Interviewer: The target is a bacterial toluene-4-monooxygenase system B family protein: MPINALFIGDIVTQLVFVLDTDTIAEVAGKIAEHAVGIRVARRDAPMVVYFNGEPLPMSETVAGAGIQPLQCLTVRYAE

The starting antibody Fv has a heavy chain (HC) and a light chain (LC), each numbered sequentially: VH: QVQLVQSGAEVKKPGSSVKVSCKASGYTFDHSAIHWVRQAPGQGLEWMGWIYSSDGKTQYNEKFKGRVTITADKSTSTAYMELSSLRSEDTAVYYCARYENSVLYWGQGTTVTVSS VL: DIQMTQSPSSLSASVGDRVTITCKASQNIVLLLAWYQQKPGKAPKSLISSANKLASGVPSRFSGSGSGTDFTLTISSLQPEDFATYFCQQALLTPVTFGQGTKVEIK

Co-folded model of the target and the binder:
């Protein structure tokens, strides 16, 4: 499914394709591929994914979190 | 509501294996990770690993890697945890659990006793 | 690995008391902390997700607070059914890790 994604510190949002069976951790990685090391500096810190203003457990799935196509996700480094 | 129903209690001898089942009811079995967590008598909770039922992808706690195998059968909506080379310290209640909308749902637990 | 340290390990309290349990993470976990209640012989029950979000059906006397590394579970007026063991859990990284537990006993 396509999602609207923003990595905090980036100047653009991205349309990122994810699977409903992806973990939130895998989603974070997919979003980071489009931003980190390009427009956002790489950091040695874990990432956090936000949906509807709430951080999601990294081992939860896209389907389990109730994420629907074209909804917005925000990712940031924890620090 | 999602329910997780586990297989019954088991008594095993050291050196043998145990396979615990966790049947999920609900349409979302293919859309969630099934976690396995154990609790030794009087002890805290210890995460063993998870499986994504849709593709069989697993992740294990390194403490158990080499002895634990987690599998899933999509046709029956059932996950399995197999622990080999059992020792007395593997005596515990074994739980399966899954997230739904950031709320964790637990199975009822399966008591595994390892004794001579 | 992220270590979760709870305090106290046990406490004695009376019905009606305010009870506070703390949980400390070895690194910043933002708000990715859950609280569970476990009664003897029962599976854990989710109380709080995301540090402060009450799970469905959990009484409002339970509340969670904190962020980063320091978190608190509060029971505003302890009830007889609240005597149990309480665990925190971090959801930021694998392996998933739990606090050692806090046993709440009747005084």
């Amino acid at each position: 499914m396509p999602i609207n994604a923003l990595f905090i510190g980036d100047i653009v949002t991205q349309l990122v394709f994810v699977l409903d069976t992806d973990t939130i951790a895998e989603v974070a990685g997919k979003i980071a591929e489009h931003a980190v090391g390009i427009r956002v500096a790489r950091r040695d810190a874990p990432m956090v994914v936000y949906f509807n203003g709430e951080p999601l457990p990294m081992s939860e799935t896209v389907a389990g979190a109730g994420i629907q196509p074209l909804q917005c996700l925000t990712v940031r480094y924890a620090e | 509501q999602v329910q997780l129903v586990q297989s019954g209690a088991e008594v095993k001898k050291p050196g043998s294996s145990v396979k615990v089942s966790c049947k999920a009811s609900g349409y979302t079995f293919d859309h969630s990770a099934i976690h396995w967590v154990r609790q030794a008598p009087g002890q805290g909770l210890e995460w063993m690993g998870w499986i994504y039922s849709s593709d069989g992808k697993t992740q294990y706690n390194e403490k158990f890697k080499g002895r634990v195998t987690i599998t899933a059968d999509k046709s029956t909506s059932t996950a399995y945890m197999e622990l080999s080379s059992l020792r007395s310290e593997d005596t515990a209640v074994y739980y399966c659990a899954r997230y739904e909308n950031s709320v964790l749902y637990w199975g009822q637990g399966t008591t595994v006793t390892v004794s001579s | 690995d992220i270590q979760m340290t709870q305090s106290p390990s046990s406490l004695s309290a009376s019905v009606g008391d305010r009870v506070t349990i703390t949980c400390k993470a070895s690194q910043n976990i933002v708000l990715l902390l859950a609280w569970y209640q476990q009664k003897p012989g029962k599976a854990p029950k989710s109380l709080i997700s995301s540090a402060n979000k009450l799970a469905s059906g959990v009484p409002s006397r339970f509340s969670g607070s904190g962020s980063g590394t320091d978190f608190t579970l509060t029971i505003s007026s302890l009830q007889p059914e609240d005597f149990a063991t309480y665990f925190c859990q971090q959801a930021l990284l694998t392996p998933v890790t739990f606090g050692q537990g806090t046993k709440v006993e009747i005084k």

Designer: Every structure here is modeled, and every verdict on binding is a prediction from that model, not a measurement.

Interviewer: What does HC N101R do?

Designer: It is predicted to boost binding. In CDR-H3, the asparagine only grazes target E60 and G64. With arginine, there are backbone hydrogen bonds to both, so the benefit may come from how the loop sits as much as from the added charge. This mutant becomes the template, the design that further swaps build on.

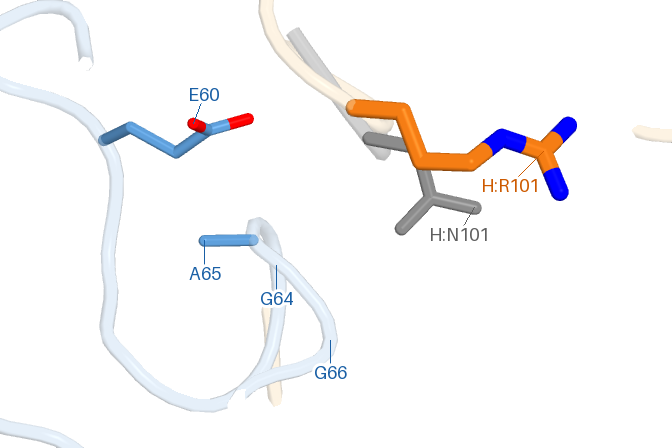
HC N101R, with the old side chain gray, the new one orange, and target E60, G64, A65 and G66 blue. In every panel, a dashed line is a polar contact in that particular model; the text goes by what most predictions agree on, which may be fewer bonds.

Interviewer: How about HC S102G with LC A91S?

Designer: The predicted effect is negative, so the template stays. Both original residues rest against target P57; HC S102 also hydrogen-bonds to target E60, and LC A91 to the backbone of target M58. Glycine removes a hydroxyl and may loosen CDR-H3, but the mutant cannot be placed reliably, and neither swap can be singled out.

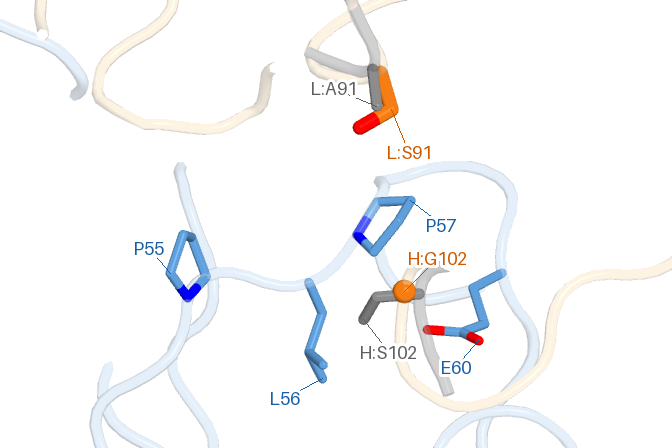
HC S102G and LC A91S with target P55, L56, P57 and E60.

Interviewer: And HC Y99F?

Designer: It is a poorer predicted binder and is dropped. This CDR-H3 tyrosine lies against target P57 and E60. Phenylalanine keeps the ring without the hydroxyl, but the modeled arrangement is too uncertain to show what that changes.

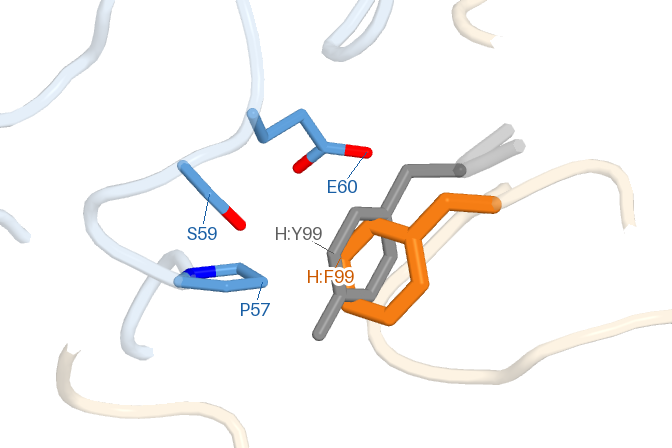
HC Y99F with target P57, S59 and E60.

Interviewer: What happens with LC L31R?

Designer: Predicted affinity increases. The CDR-L1 leucine simply leans on target P55. Arginine preserves that contact while adding a salt bridge to target E54 and a hydrogen bond to the backbone of G53. Its long stem seems to stand in for leucine while its charged tip reaches polar partners. The swap joins the template.

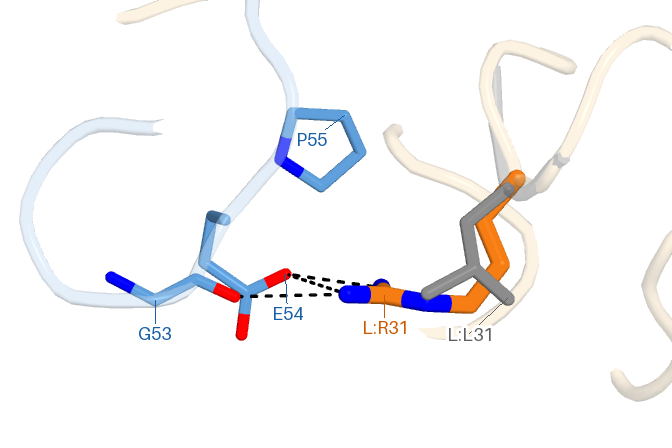
LC L31R with target G53, E54 and P55.

Interviewer: What about LC K53N?

Designer: Predicted binding is about the same. In CDR-L2, lysine's packing against target E54 gives way to a hydrogen bond from asparagine. With LC R31 already pairing with that glutamate, the charge here may be dispensable. The template keeps lysine.

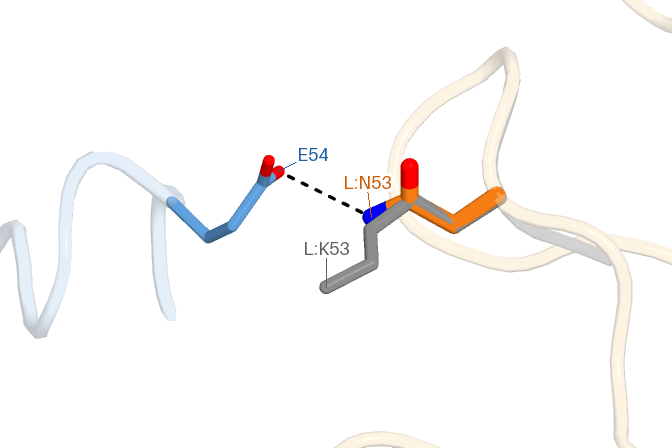
LC K53N with target E54.

Interviewer: How does HC Y52K fare alongside LC V30E?

Designer: Predicted affinity increases greatly, and both are carried forward. In CDR-H2, a tyrosine that hardly reaches target T21 becomes a lysine salt-bridged to target E26. In CDR-L1, glutamate retains valine's contact with target A78, meets V48, hydrogen-bonds to Y50 and forms a salt bridge with R76.

Elsewhere, HC H35 gains a hydrogen bond to target S59, HC H31 reaches target T21, and LC N28 reaches target E79. Matching charges plausibly helps at both sites, though each swap's share is unknown.

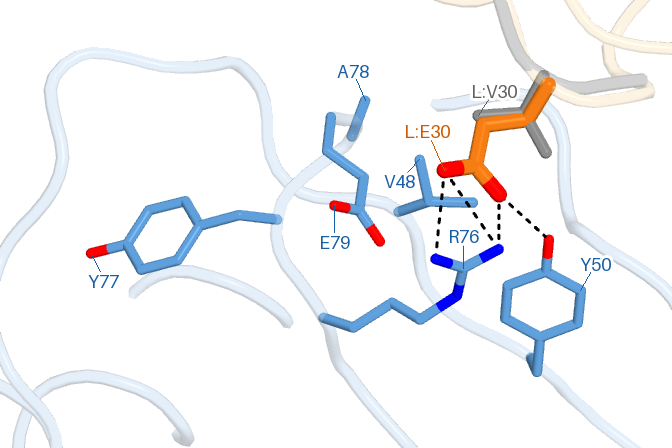
LC V30E with target V48, Y50, R76, Y77, A78 and E79.

Interviewer: And HC A33V with LC L92F?

Designer: This mutant is more likely to bind, by the model, and becomes the template. Valine in CDR-H1 settles against target S59, which alanine only skims. Phenylalanine in CDR-L3 covers target A78 as well as the P46 that leucine touches. Together, the larger side chains appear to outweigh some losses: the LC E30 hydrogen bond to target Y50, and packing of HC W50 on target T23 and LC N28 on target E79.

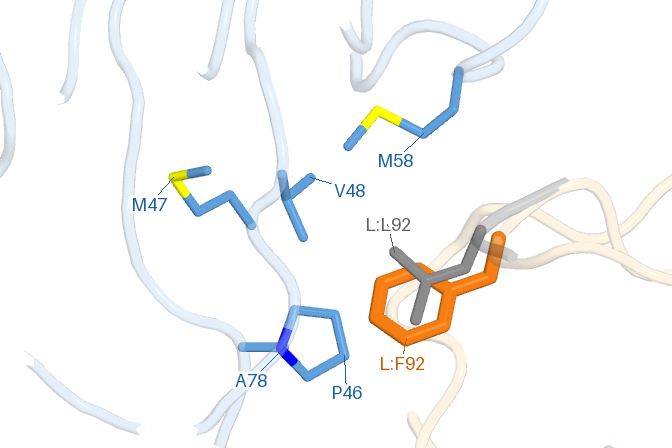
LC L92F with target P46, M47, V48, M58 and A78.

Interviewer: What comes of combining HC H31K, Y99F and E100A?

Designer: The combination is predicted to diminish binding and is set aside. In CDR-H1, lysine trades histidine's hydrogen bond to target D20 for a salt bridge. Phenylalanine still lies against target P57 and E60. Alanine gains a backbone hydrogen bond to target E60, which the old glutamate scarcely meets, and HC R101 picks up target A65. HC S102 loses a hydrogen bond to target E60, a possible cost, but this mutant alone cannot identify the responsible swap.

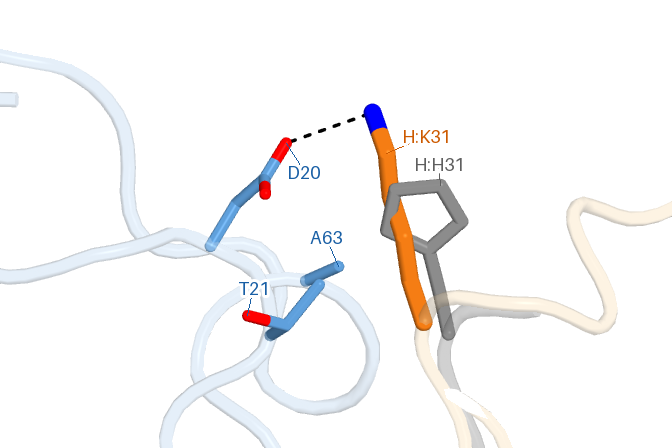
HC H31K with target D20, T21 and A63.

Interviewer: What does HC Y99F do alone on this template?

Designer: Predicted affinity decreases sharply, so tyrosine stays. Either ring contacts target P57 and E60. Farther off, LC S50 loses target P55 while HC K52 gains target T23. The hydroxyl apparently matters, but these contacts do not explain so large a drop.

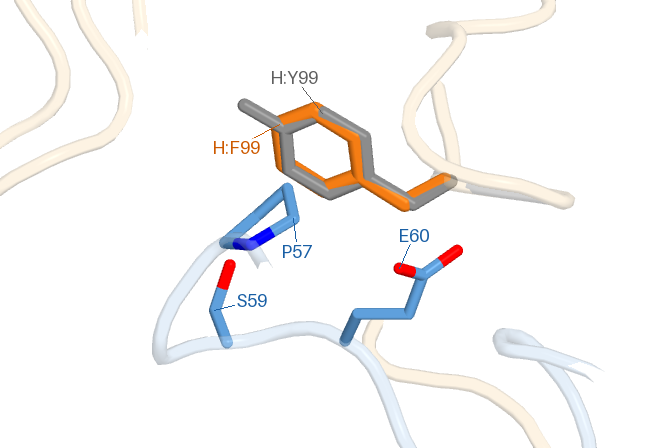
HC Y99F beside target P57, S59 and E60.

Interviewer: How about LC L32N?

Designer: It is less likely to bind, by the model, and is not kept. The CDR-L1 leucine lies across target P55, L56 and P57, whereas asparagine only brushes V48, P55 and L56. A polar amide probably suits this hydrophobic stretch poorly, and a new contact between HC K52 and target T23 does not make up for it.

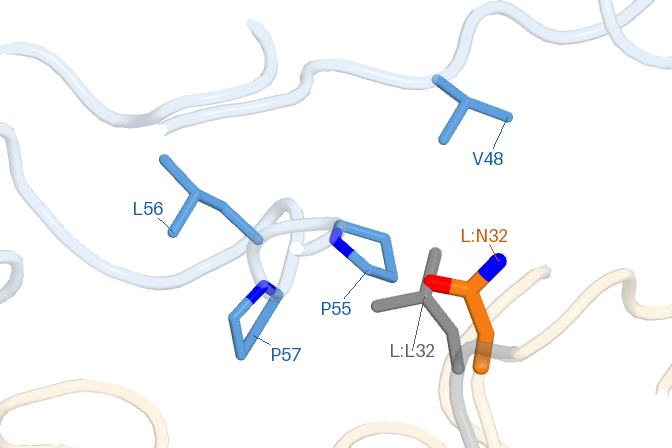
LC L32N with target V48, P55, L56 and P57.

Interviewer: And HC H31K by itself?

Designer: The predicted effect is neutral, and histidine remains. Both residues nestle against target D20, T21 and A63 and make a backbone hydrogen bond to T61. Turning the hydrogen bond with target D20 into a salt bridge brings no evident benefit. That points to the CDR-H3 changes as the likely trouble in the earlier triple mutant.

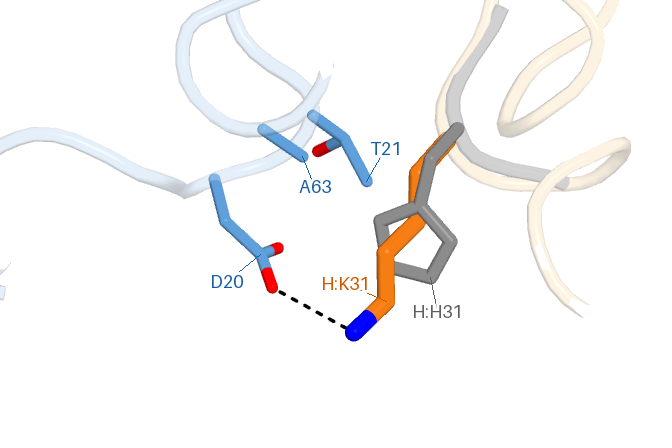
HC H31K beside target D20, T21 and A63.

Interviewer: What about HC Y99F paired with LC K53R?

Designer: It is a far poorer predicted binder, so neither is adopted. The ring keeps its packing, but arginine largely gives up lysine's contact with target E54. HC R101 loses target G66 and LC S50 loses target P55, while HC K52 gains target T23. Given its showing alone, HC Y99F is the likelier cause.

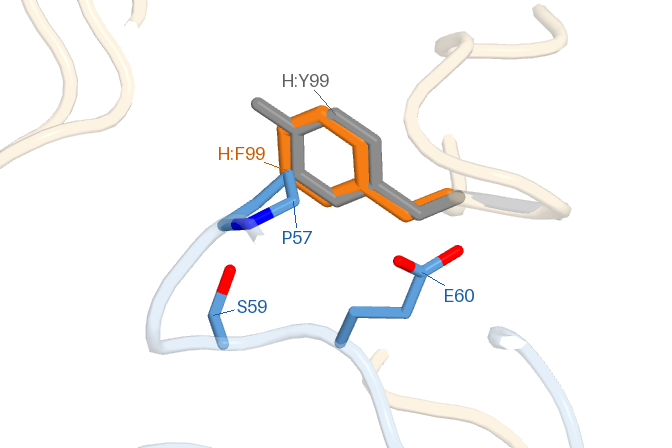
HC Y99F near target P57, S59 and E60.

Interviewer: What does LC A91S do on its own?

Designer: Predicted affinity is essentially unchanged, and the template stands. Alanine in CDR-L3 sits against target P57, while serine makes only glancing contact with P57 and M58. This tolerance casts suspicion on HC S102G in the earlier pair, although the template has changed since.

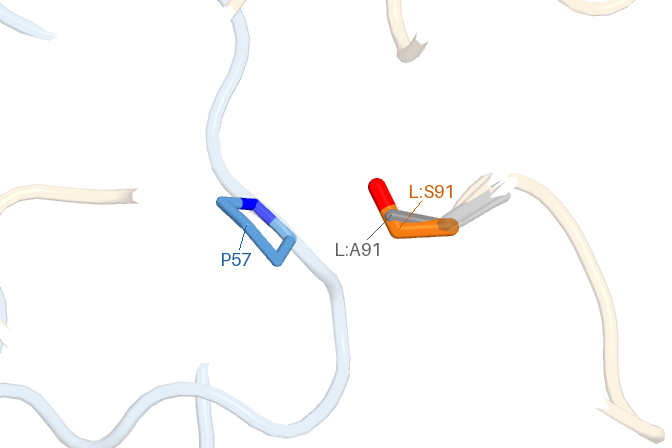
LC A91S with target P57.

Interviewer: And LC A91S together with LC L93S and P95S?

Designer: The predicted effect is positive, and all three enter the template. LC S91 holds alanine's contact with target P57 and restores the main-chain hydrogen bond to target M58 seen in the starting design. LC S93 gives up leucine's contact with target P46 and only skims M58, while neighboring LC T94 now rests on that methionine. HC V33 loses target S59.

Neither proline nor serine at LC 95 steadily touches the target. Removing the proline may let CDR-L3 settle differently, but no mutant isolates that swap.

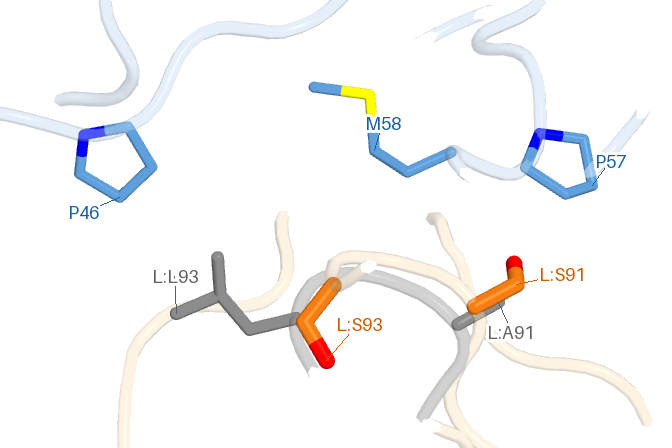
LC A91S and L93S with target P46, P57 and M58.

Interviewer: How do LC E30Y, S91I and F92H fare together?

Designer: They are predicted to diminish binding greatly and are discarded. Tyrosine keeps glutamate's packing but cannot form its salt bridge with target R76. Isoleucine still meets target P57 but loses the main-chain bond to M58. Histidine only grazes target P46, V48 and A78, where phenylalanine sits snugly.

HC H31 also loses target T21 and LC L32 loses target P57, though HC V33 and K52 gain target S59 and T23, respectively. Lost charge pairing, crowding and weaker hydrophobic contact could all contribute.

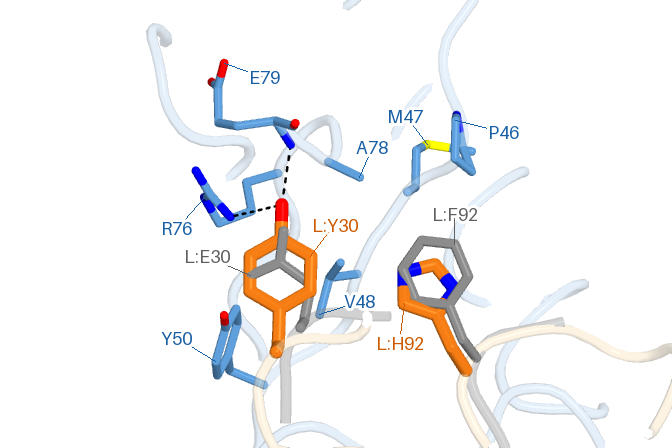
LC E30Y and F92H with target P46, M47, V48, Y50, R76, A78 and E79.

Interviewer: Which design comes out best overall?

Designer: The template carrying HC A33V, Y52K and N101R with LC V30E, L31R, A91S, L92F, L93S and P95S. It is a far better predicted binder than the start, with a confidently modeled interface: VH: QVQLVQSGAEVKKPGSSVKVSCKASGYTFDHSVIHWVRQAPGQGLEWMGWIKSSDGKTQYNEKFKGRVTITADKSTSTAYMELSSLRSEDTAVYYCARYERSVLYWGQGTTVTVSS VL: DIQMTQSPSSLSASVGDRVTITCKASQNIERLLAWYQQKPGKAPKSLISSANKLASGVPSRFSGSGSGTDFTLTISSLQPEDFATYFCQQSFSTSVTFGQGTKVEIK

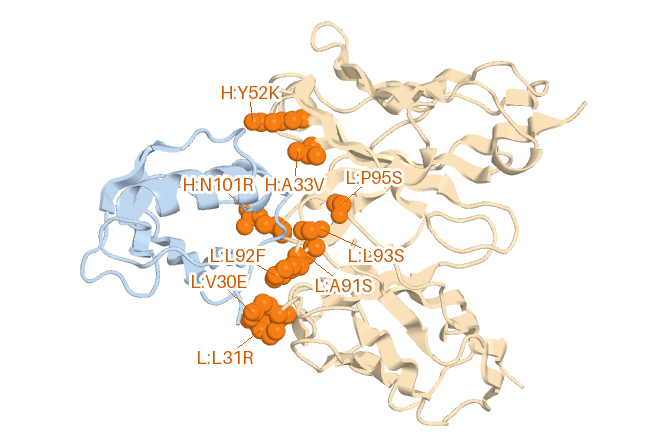
The whole final complex, with the target pale blue, the binder pale orange, and side chains that differ from the start as orange spheres.

Interviewer: So what does this target want from a binder?

Designer: The predictions favor covering its nonpolar patches and matching the charges around them. Its P55 to P57 stretch takes leucine at LC 32 and tyrosine at HC 99, and its P46, V48 and A78 patch takes phenylalanine at LC 92. The favored design pairs LC R31 with target E54, HC K52 and K57 with target E26, and LC E30 with target R76.

Backbone hydrogen bonds tie HC R101 and S102 to the region of target E60 and G64, and a small residue at LC 91 to target M58. HC H31 and H35 supply polar contacts to target D20 and S59, with lysine serving about equally at HC 31. Support for the choices at HC 52, LC 30 and LC 92 comes only from combined swaps.

The predictions argue against phenylalanine at HC 99 and a small polar residue like asparagine at LC 32. Less certainly, they disfavor glycine at HC 102, bulk at LC 91, histidine at LC 92 and losing the negative charge at LC 30.